# A nanobody loop against a response regulator strand

An arginine in one strand of the target, a response regulator receiver protein from *Rhizorhabdus wittichii*, faces both an acidic and a basic side chain of the starting nanobody. All structures and outcomes here come from computed models of the complex, not from measurement.

Target: MTADLTPSARILIVEDNVAVARSLEILLTYLGHRCAATASAEEAERLDHQLFDLALVDILLPGASGLALADRIAARRPGIGIILMTGSPAHLHHPVAGFRRVLLKPFRPRELEEAIAHALRQRRRVEERRLAPLR

Starting nanobody, numbered sequentially along the chain: QVKLQESGGGLVQPGGSLRLSCASSVPLSSIDDLGWYRQAPGKQRELVAGINNGGSTNYADSVKGRFTISRDDAKNTVFLQMNSLTTEDTAVYYCNAQVYRGNIVDLYWGQGTQVTVSS

Structure prediction before any mutation:
């Protein structure tokens, strides 16, 4: 049975583990998305965040906090969907201000699909509220 | 969809006590992890205390022995009893709920309640 048609998205991947990043690129491309993978917070910061609809960010990055990076990305591109990833449940107890969904590694392809679909729906709602008439 | 509403914050002198409440729109048994976080001005939000569905608790080192998290499932409410308060405890306190669906974790936050400890 065909899954929900999710609109194609431009996805920034921030993941220092090369094998994981490659697997994510392959899966996301198969699902119809366009991806740019970066291996560090510094590399991700140098990209033009206006080019992306979603950012998929590992909480642990070498020499940097993925949480802090996600905050900076969201500040520069309000309305971008942020999906965090972590291999350690301990990170769920750290502040995740402004983020609603975390994927625990390893996750199933269907779980990634659901997280993306949810993030795209949330982004659309934010856009609609920004454009709604005010009284 | 979980809605959380905090109450019980206020102004208190050092050494004093406060009890925070967090009302949930859903039964607490439907939530995997509940907790209290705090955020002081200019700082990141940090964990204060957590309680899971089985009743197991955890605390930040800075509050152990002074703060107690508890839950009342009949009232759909989580509490934070704060004793021996110091100025370092001044922050906005947020209630947090975590719901797991496989490897997806949904995080829900209340709007926060201000706690001010002034000397």

The binder's CDR3 loop pairs through backbone hydrogen bonds with target Arg100, Val102 and Leu104, while its framework meets target Leu92, His93 and Pro95. Every substitution below lies in CDR3.

## The paired strand

The modeled complex suggests that V105I with L107E loosens binding relative to the start. Binder Val105 originally packs on target Leu92 and Leu104, and binder Leu107 on target Val96 and Arg100. The mutant has no reliable pose, leaving the cause unclear.

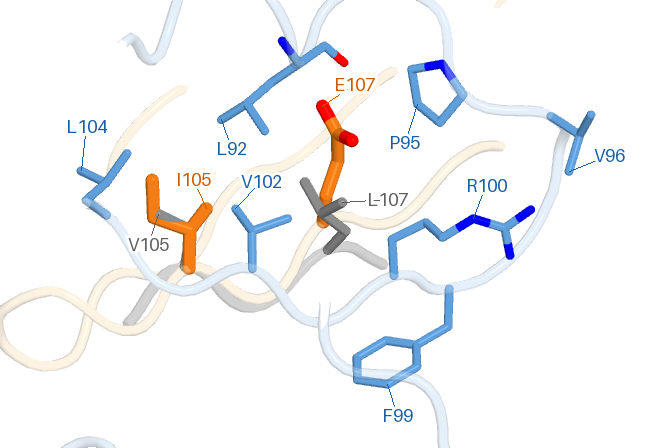
V105I and L107E near target Leu92, Arg100 and Val102, with old side chains gray, new ones orange and target residues blue. Dashes in these pictures mark polar contacts in a single prediction; the text follows the consensus of the predictions, so the two can differ.

For the I104L, V105I and Y108W mutant, we would expect far stronger binding than at the start. The pose shifts, and binder residue 104 trades target Glu111 and Glu114 for Leu103, Ala115 and His118 while staying on target Arg101. Leucine's branching plausibly suits this less charged pocket. Binder Ile105 keeps valine's contacts, and Trp108 packs on target Phe99, where tyrosine had no steady partner.

Binder Arg101 also leaves its like-charged target neighbor and its salt bridge with target Glu114 to rest on target His118, which binder Asp106 now hydrogen-bonds. No single substitution can take the credit, and all three carry forward in the best design so far.

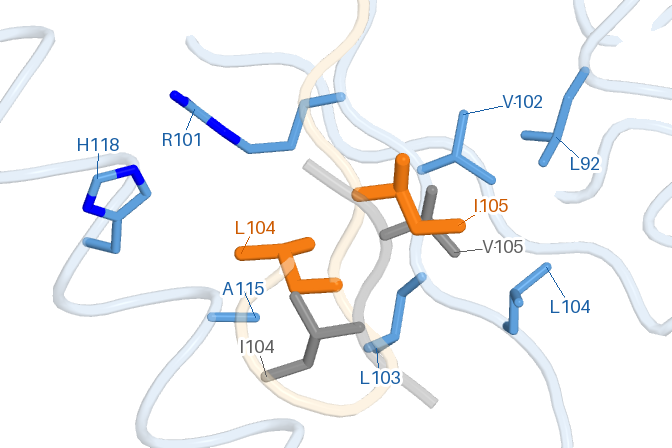
I104L and V105I near target Leu92, Leu103, Ala115 and His118.

## Between strand and helix

Predicted engagement of the target wanes sharply with R101E, L104F and L107H. These replace the binder's arginine on target His118, enlarge its pocket residue and put a polar ring where leucine touches target Leu92, Arg100 and Val102. Without a dependable pose, their effects cannot be traced.

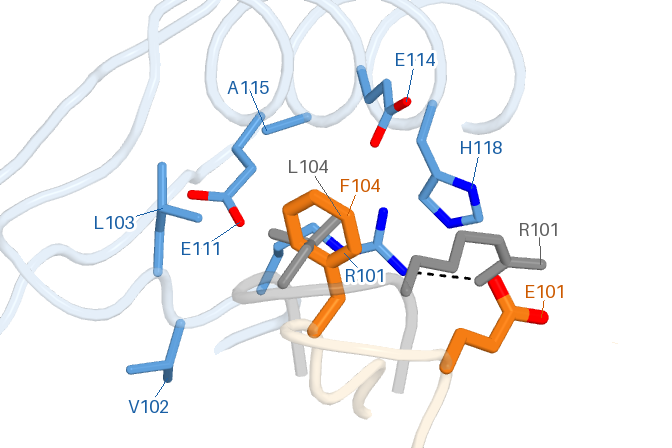
L104F and R101E near target Arg101, Ala115 and His118.

L104K with L107F is predicted to destabilize the complex greatly. The model finds no convincing placement, but lysine would bring a charge against nonpolar target Leu103 and Ala115, and near target Arg101, which may be costly.

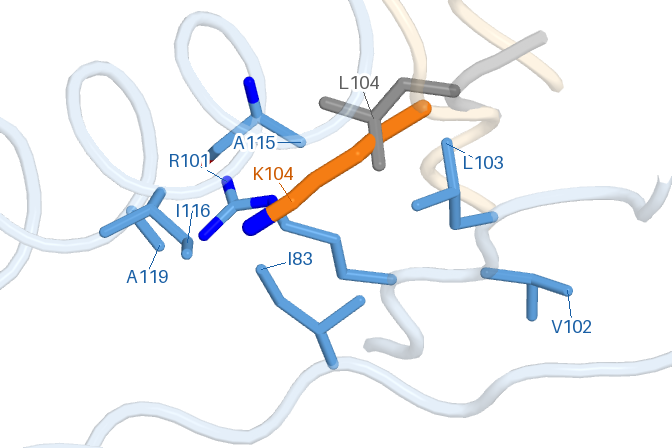
L104K, overlaid on the earlier design's pose, near target Arg101, Leu103 and Ala115.

L104M with L107I is likely a large setback. Binder Met104 retains target Arg101 and Ala115 but loses Leu103 and His118, while Ile107 stops packing on target Arg100 and Val102. The hydrogen bond from binder Asp106 to target His118 also disappears. Both replacements are hydrophobic, so shape appears to matter too.

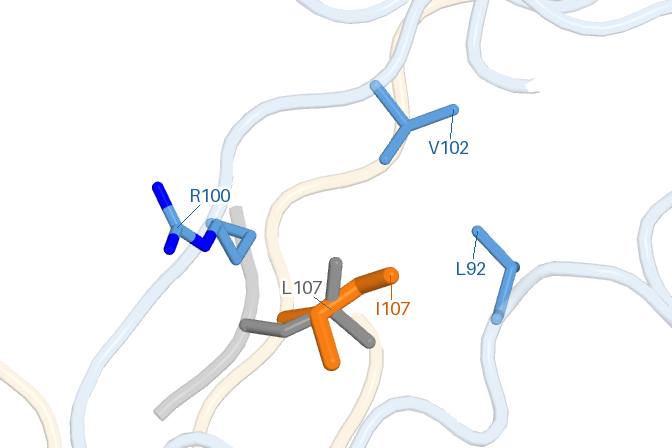
L107I near target Leu92, Arg100 and Val102.

With R101K, L104M and W108H, the binder may well bind much less avidly. No pose is trustworthy, although lysine shortens the side chain that reaches target His118, and histidine offers target Phe99 less surface than tryptophan.

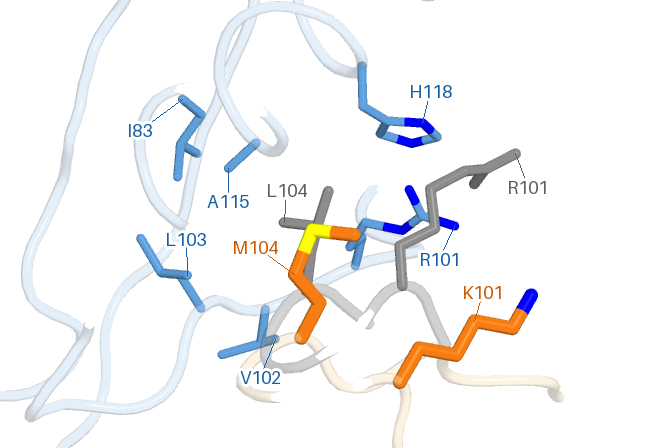
L104M and R101K near target Leu103, Ala115 and His118.

## The helix face and the strand's end

The modeled complex suggests that R101Y with N103R tightens binding over the best design so far. Binder Tyr101 packs on target His118 without arginine's hydrogen bond. Binder Arg103 keeps asparagine's backbone pairing with target Leu104 and its bond to the Pro106 backbone, adds bonds to the target backbone at Leu104 and Lys105, and packs on target Glu111. Its length and multiple donors probably suit these carbonyls, though the tyrosine may contribute too. Both substitutions are kept.

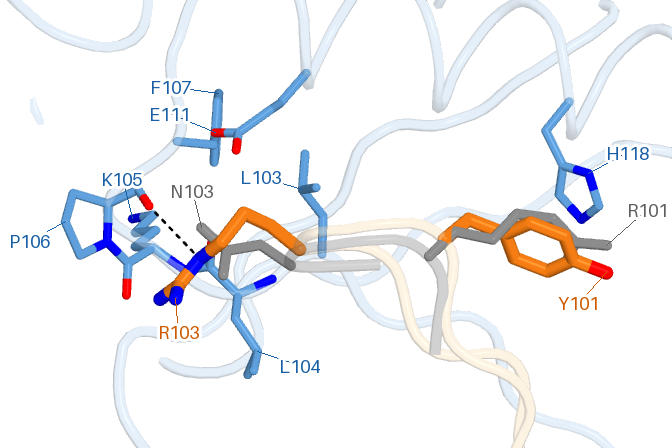
N103R and R101Y near target Lys105, Pro106, Glu111 and His118.

For the Y101N and L107F mutant, we would expect far weaker binding than for this updated design. Binder Asn101 only grazes target His118, and Phe107 keeps target Arg100 and Val102 but loses Leu92. Asparagine may be too small to cover the histidine ring.

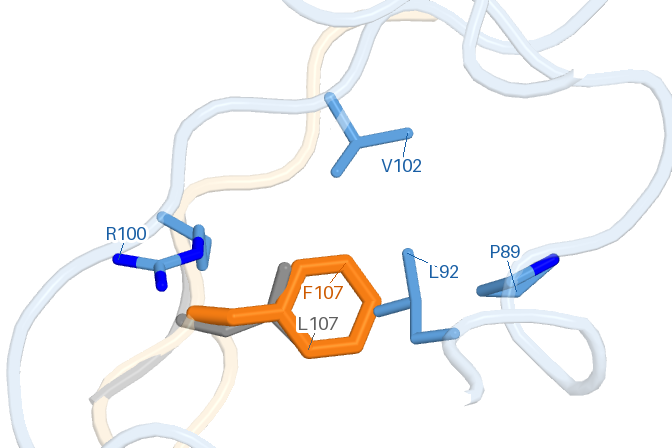
L107F near target Leu92, Arg100 and Val102.

Predicted engagement falls steeply with Y101F, L104Q and D106E. The mutant cannot be placed with confidence. Glutamine makes the pocket residue polar, and glutamate lengthens binder Asp106, which packs on target Phe99, forms a salt bridge with target Arg101 and hydrogen-bonds target His118. Either change could disturb the fit, as could losing the tyrosine hydroxyl.

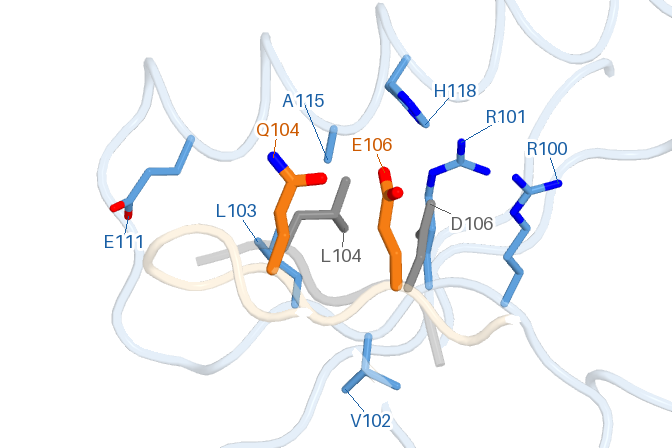
L104Q and D106E near target Arg101, Leu103 and His118.

Y101W with D106N is predicted to destabilize the complex severely. No credible pose emerges. Neutral asparagine cannot form aspartate's salt bridge with target Arg101, but the bulkier ring beside target His118 could also be responsible.

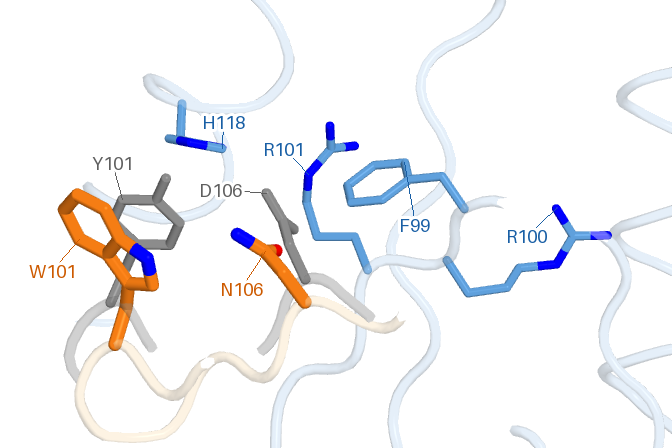
D106N and Y101W near target Phe99, Arg101 and His118.

D106S with L107Y is likely a major step back. Serine likewise removes the charge facing target Arg101, and tyrosine adds bulk beside target Leu92 and Val102. The pose is too uncertain to test either explanation.

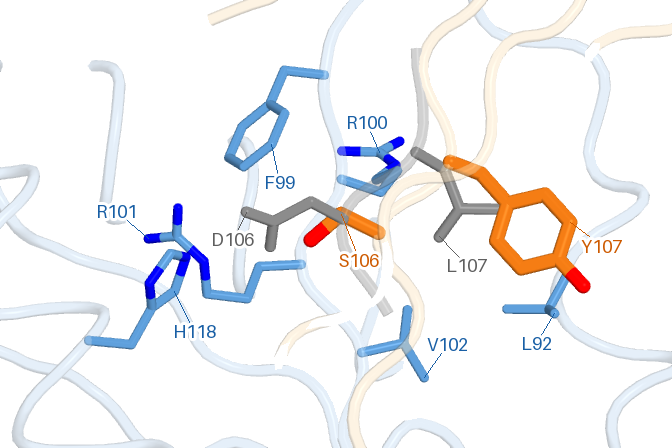
L107Y and D106S, overlaid on the earlier design's pose, near target Leu92, Arg101 and Val102.

With Y101R, R103Q and L104I, the binder may well hold the target far less tightly. Binder Arg101 leaves target His118 for a salt bridge with Glu114, and Gln103 gains packing on target Phe107 but loses the bond to Lys105. Binder Ile104 moves from target Ala115 and His118 toward Glu111 and Glu114, and Asp106 loses its bond to target His118. The arrangement resembles the start, suggesting that the salt bridge poorly replaces contacts around the histidine.

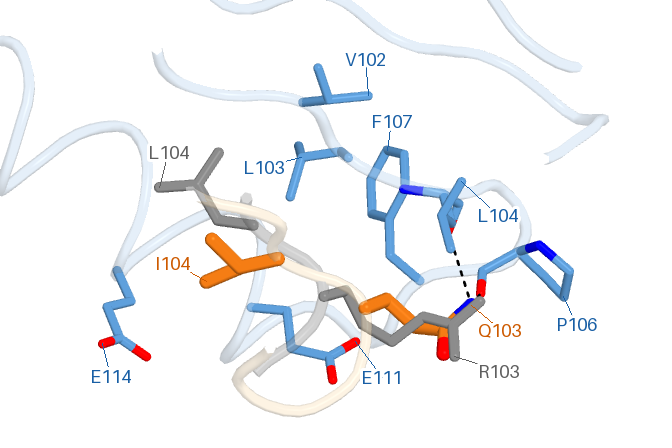
R103Q and L104I near target Leu103, Pro106, Glu111 and Glu114.

## Side chains on either side of the strand

Modeling suggests that L104W with I105M loosens binding considerably. No firm pose results. Tryptophan may overfill leucine's space beside target Ala115, while flexible methionine replaces a branched, strand-favoring residue against target Leu92 and Leu104.

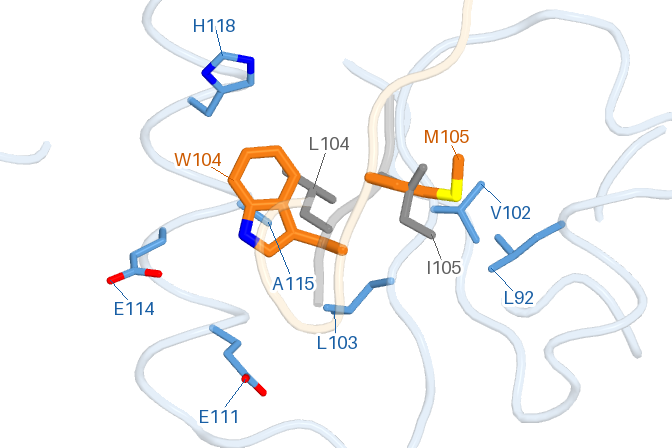
L104W and I105M near target Leu92, Leu103 and Ala115.

For the L104A and L107V mutant, we would expect much weaker binding. Binder Ala104 merely brushes target Val102, Leu103 and Ala115, and Val107 retains only its backbone bond to target Arg100. Both side chains seem too short to reproduce leucine's packing.

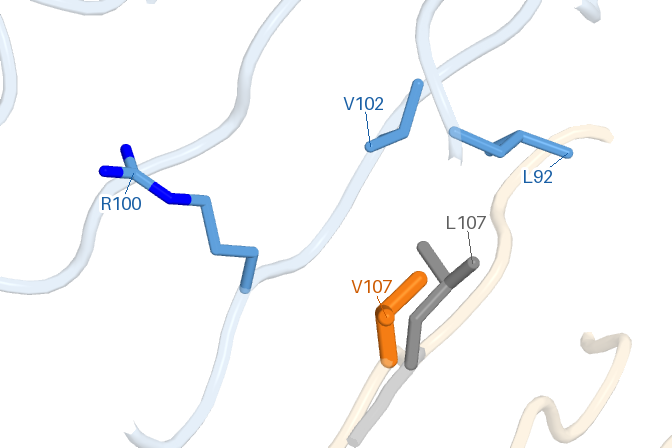
L107V near target Leu92, Arg100 and Val102.

Predicted engagement drops markedly with L104Y and L107T. Binder Tyr104 keeps all of leucine's partners and adds a hydrogen bond to target His118, so its contacts do not explain the decline. Binder Thr107, like valine, preserves the backbone bond to target Arg100 but loses the packing, which may contribute.

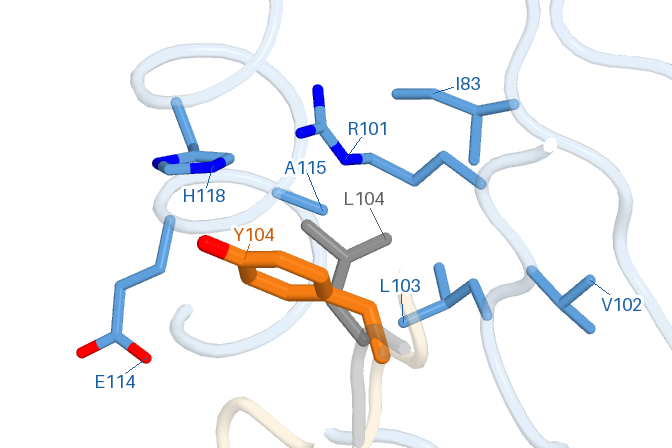
L104Y near target Arg101, Leu103, Ala115 and His118.

Y100K with L107E is predicted to stabilize the complex relative to the best design so far, and both are kept. Neither tyrosine nor lysine at binder position 100 has a steady target contact. Binder Glu107 gives up target Leu92 and Val102 but still packs and pairs with target Arg100, while framework Tyr37 and Trp109 gain target His91. Glutamate may complement the arginine's charge, although no salt bridge appears. L107E also occurs in the first mutant, which is predicted to bind less well, so its value may depend on the surrounding sequence.

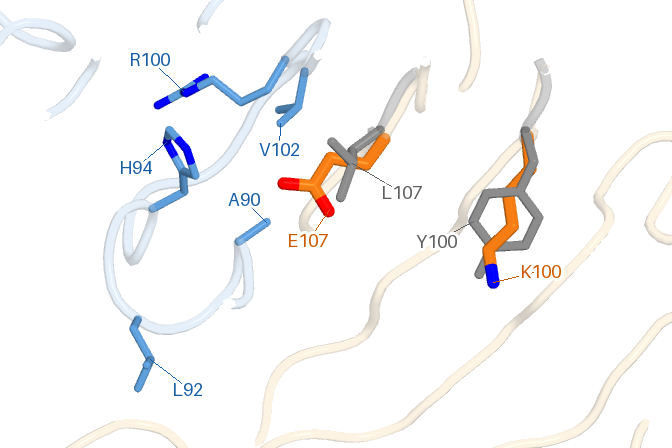
L107E and Y100K near target Leu92, Arg100 and Val102.

## The whole interface

This last mutant is the best overall, with a confidently modeled interface and far stronger predicted binding than the start. It carries Y100K, R101Y, N103R, I104L, V105I, L107E and Y108W.

Final nanobody: QVKLQESGGGLVQPGGSLRLSCASSVPLSSIDDLGWYRQAPGKQRELVAGINNGGSTNYADSVKGRFTISRDDAKNTVFLQMNSLTTEDTAVYYCNAQVKYGRLIDEWWGQGTQVTVSS

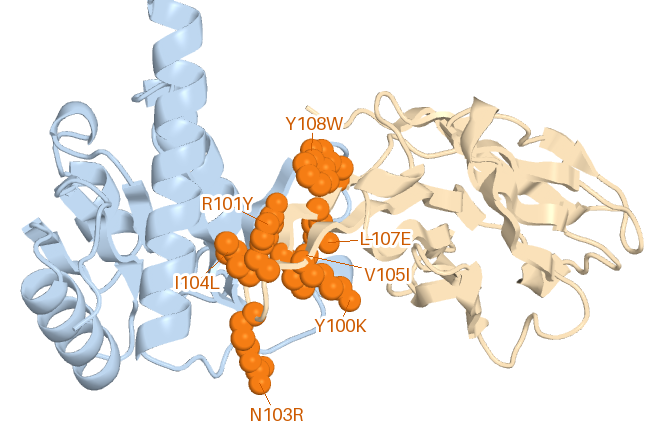
The final complex, with target pale blue, binder pale orange and side chains that differ from the start as orange spheres.

The predictions favor a CDR3 whose residues 103, 105 and 107 pair with the target backbone at Leu104, Val102 and Arg100. Around that pairing, they favor leucine at binder 104 against target Leu103, Ala115 and His118, and aspartate at 106 between target Arg101 and His118. They also favor aromatic rings at binder 101 and 108, on target His118 and Phe99 respectively, arginine at 103 reaching the target backbone near Pro106, and a branched hydrophobe at 105. Binder 107 accommodates leucine or, alongside Lys100, glutamate, with both packing on target Arg100.

The predictions argue against replacing binder Leu104 or Asp106, and against aromatic or short, beta-branched residues at 107. Because every mutant combines substitutions, these preferences describe combinations more securely than single residues.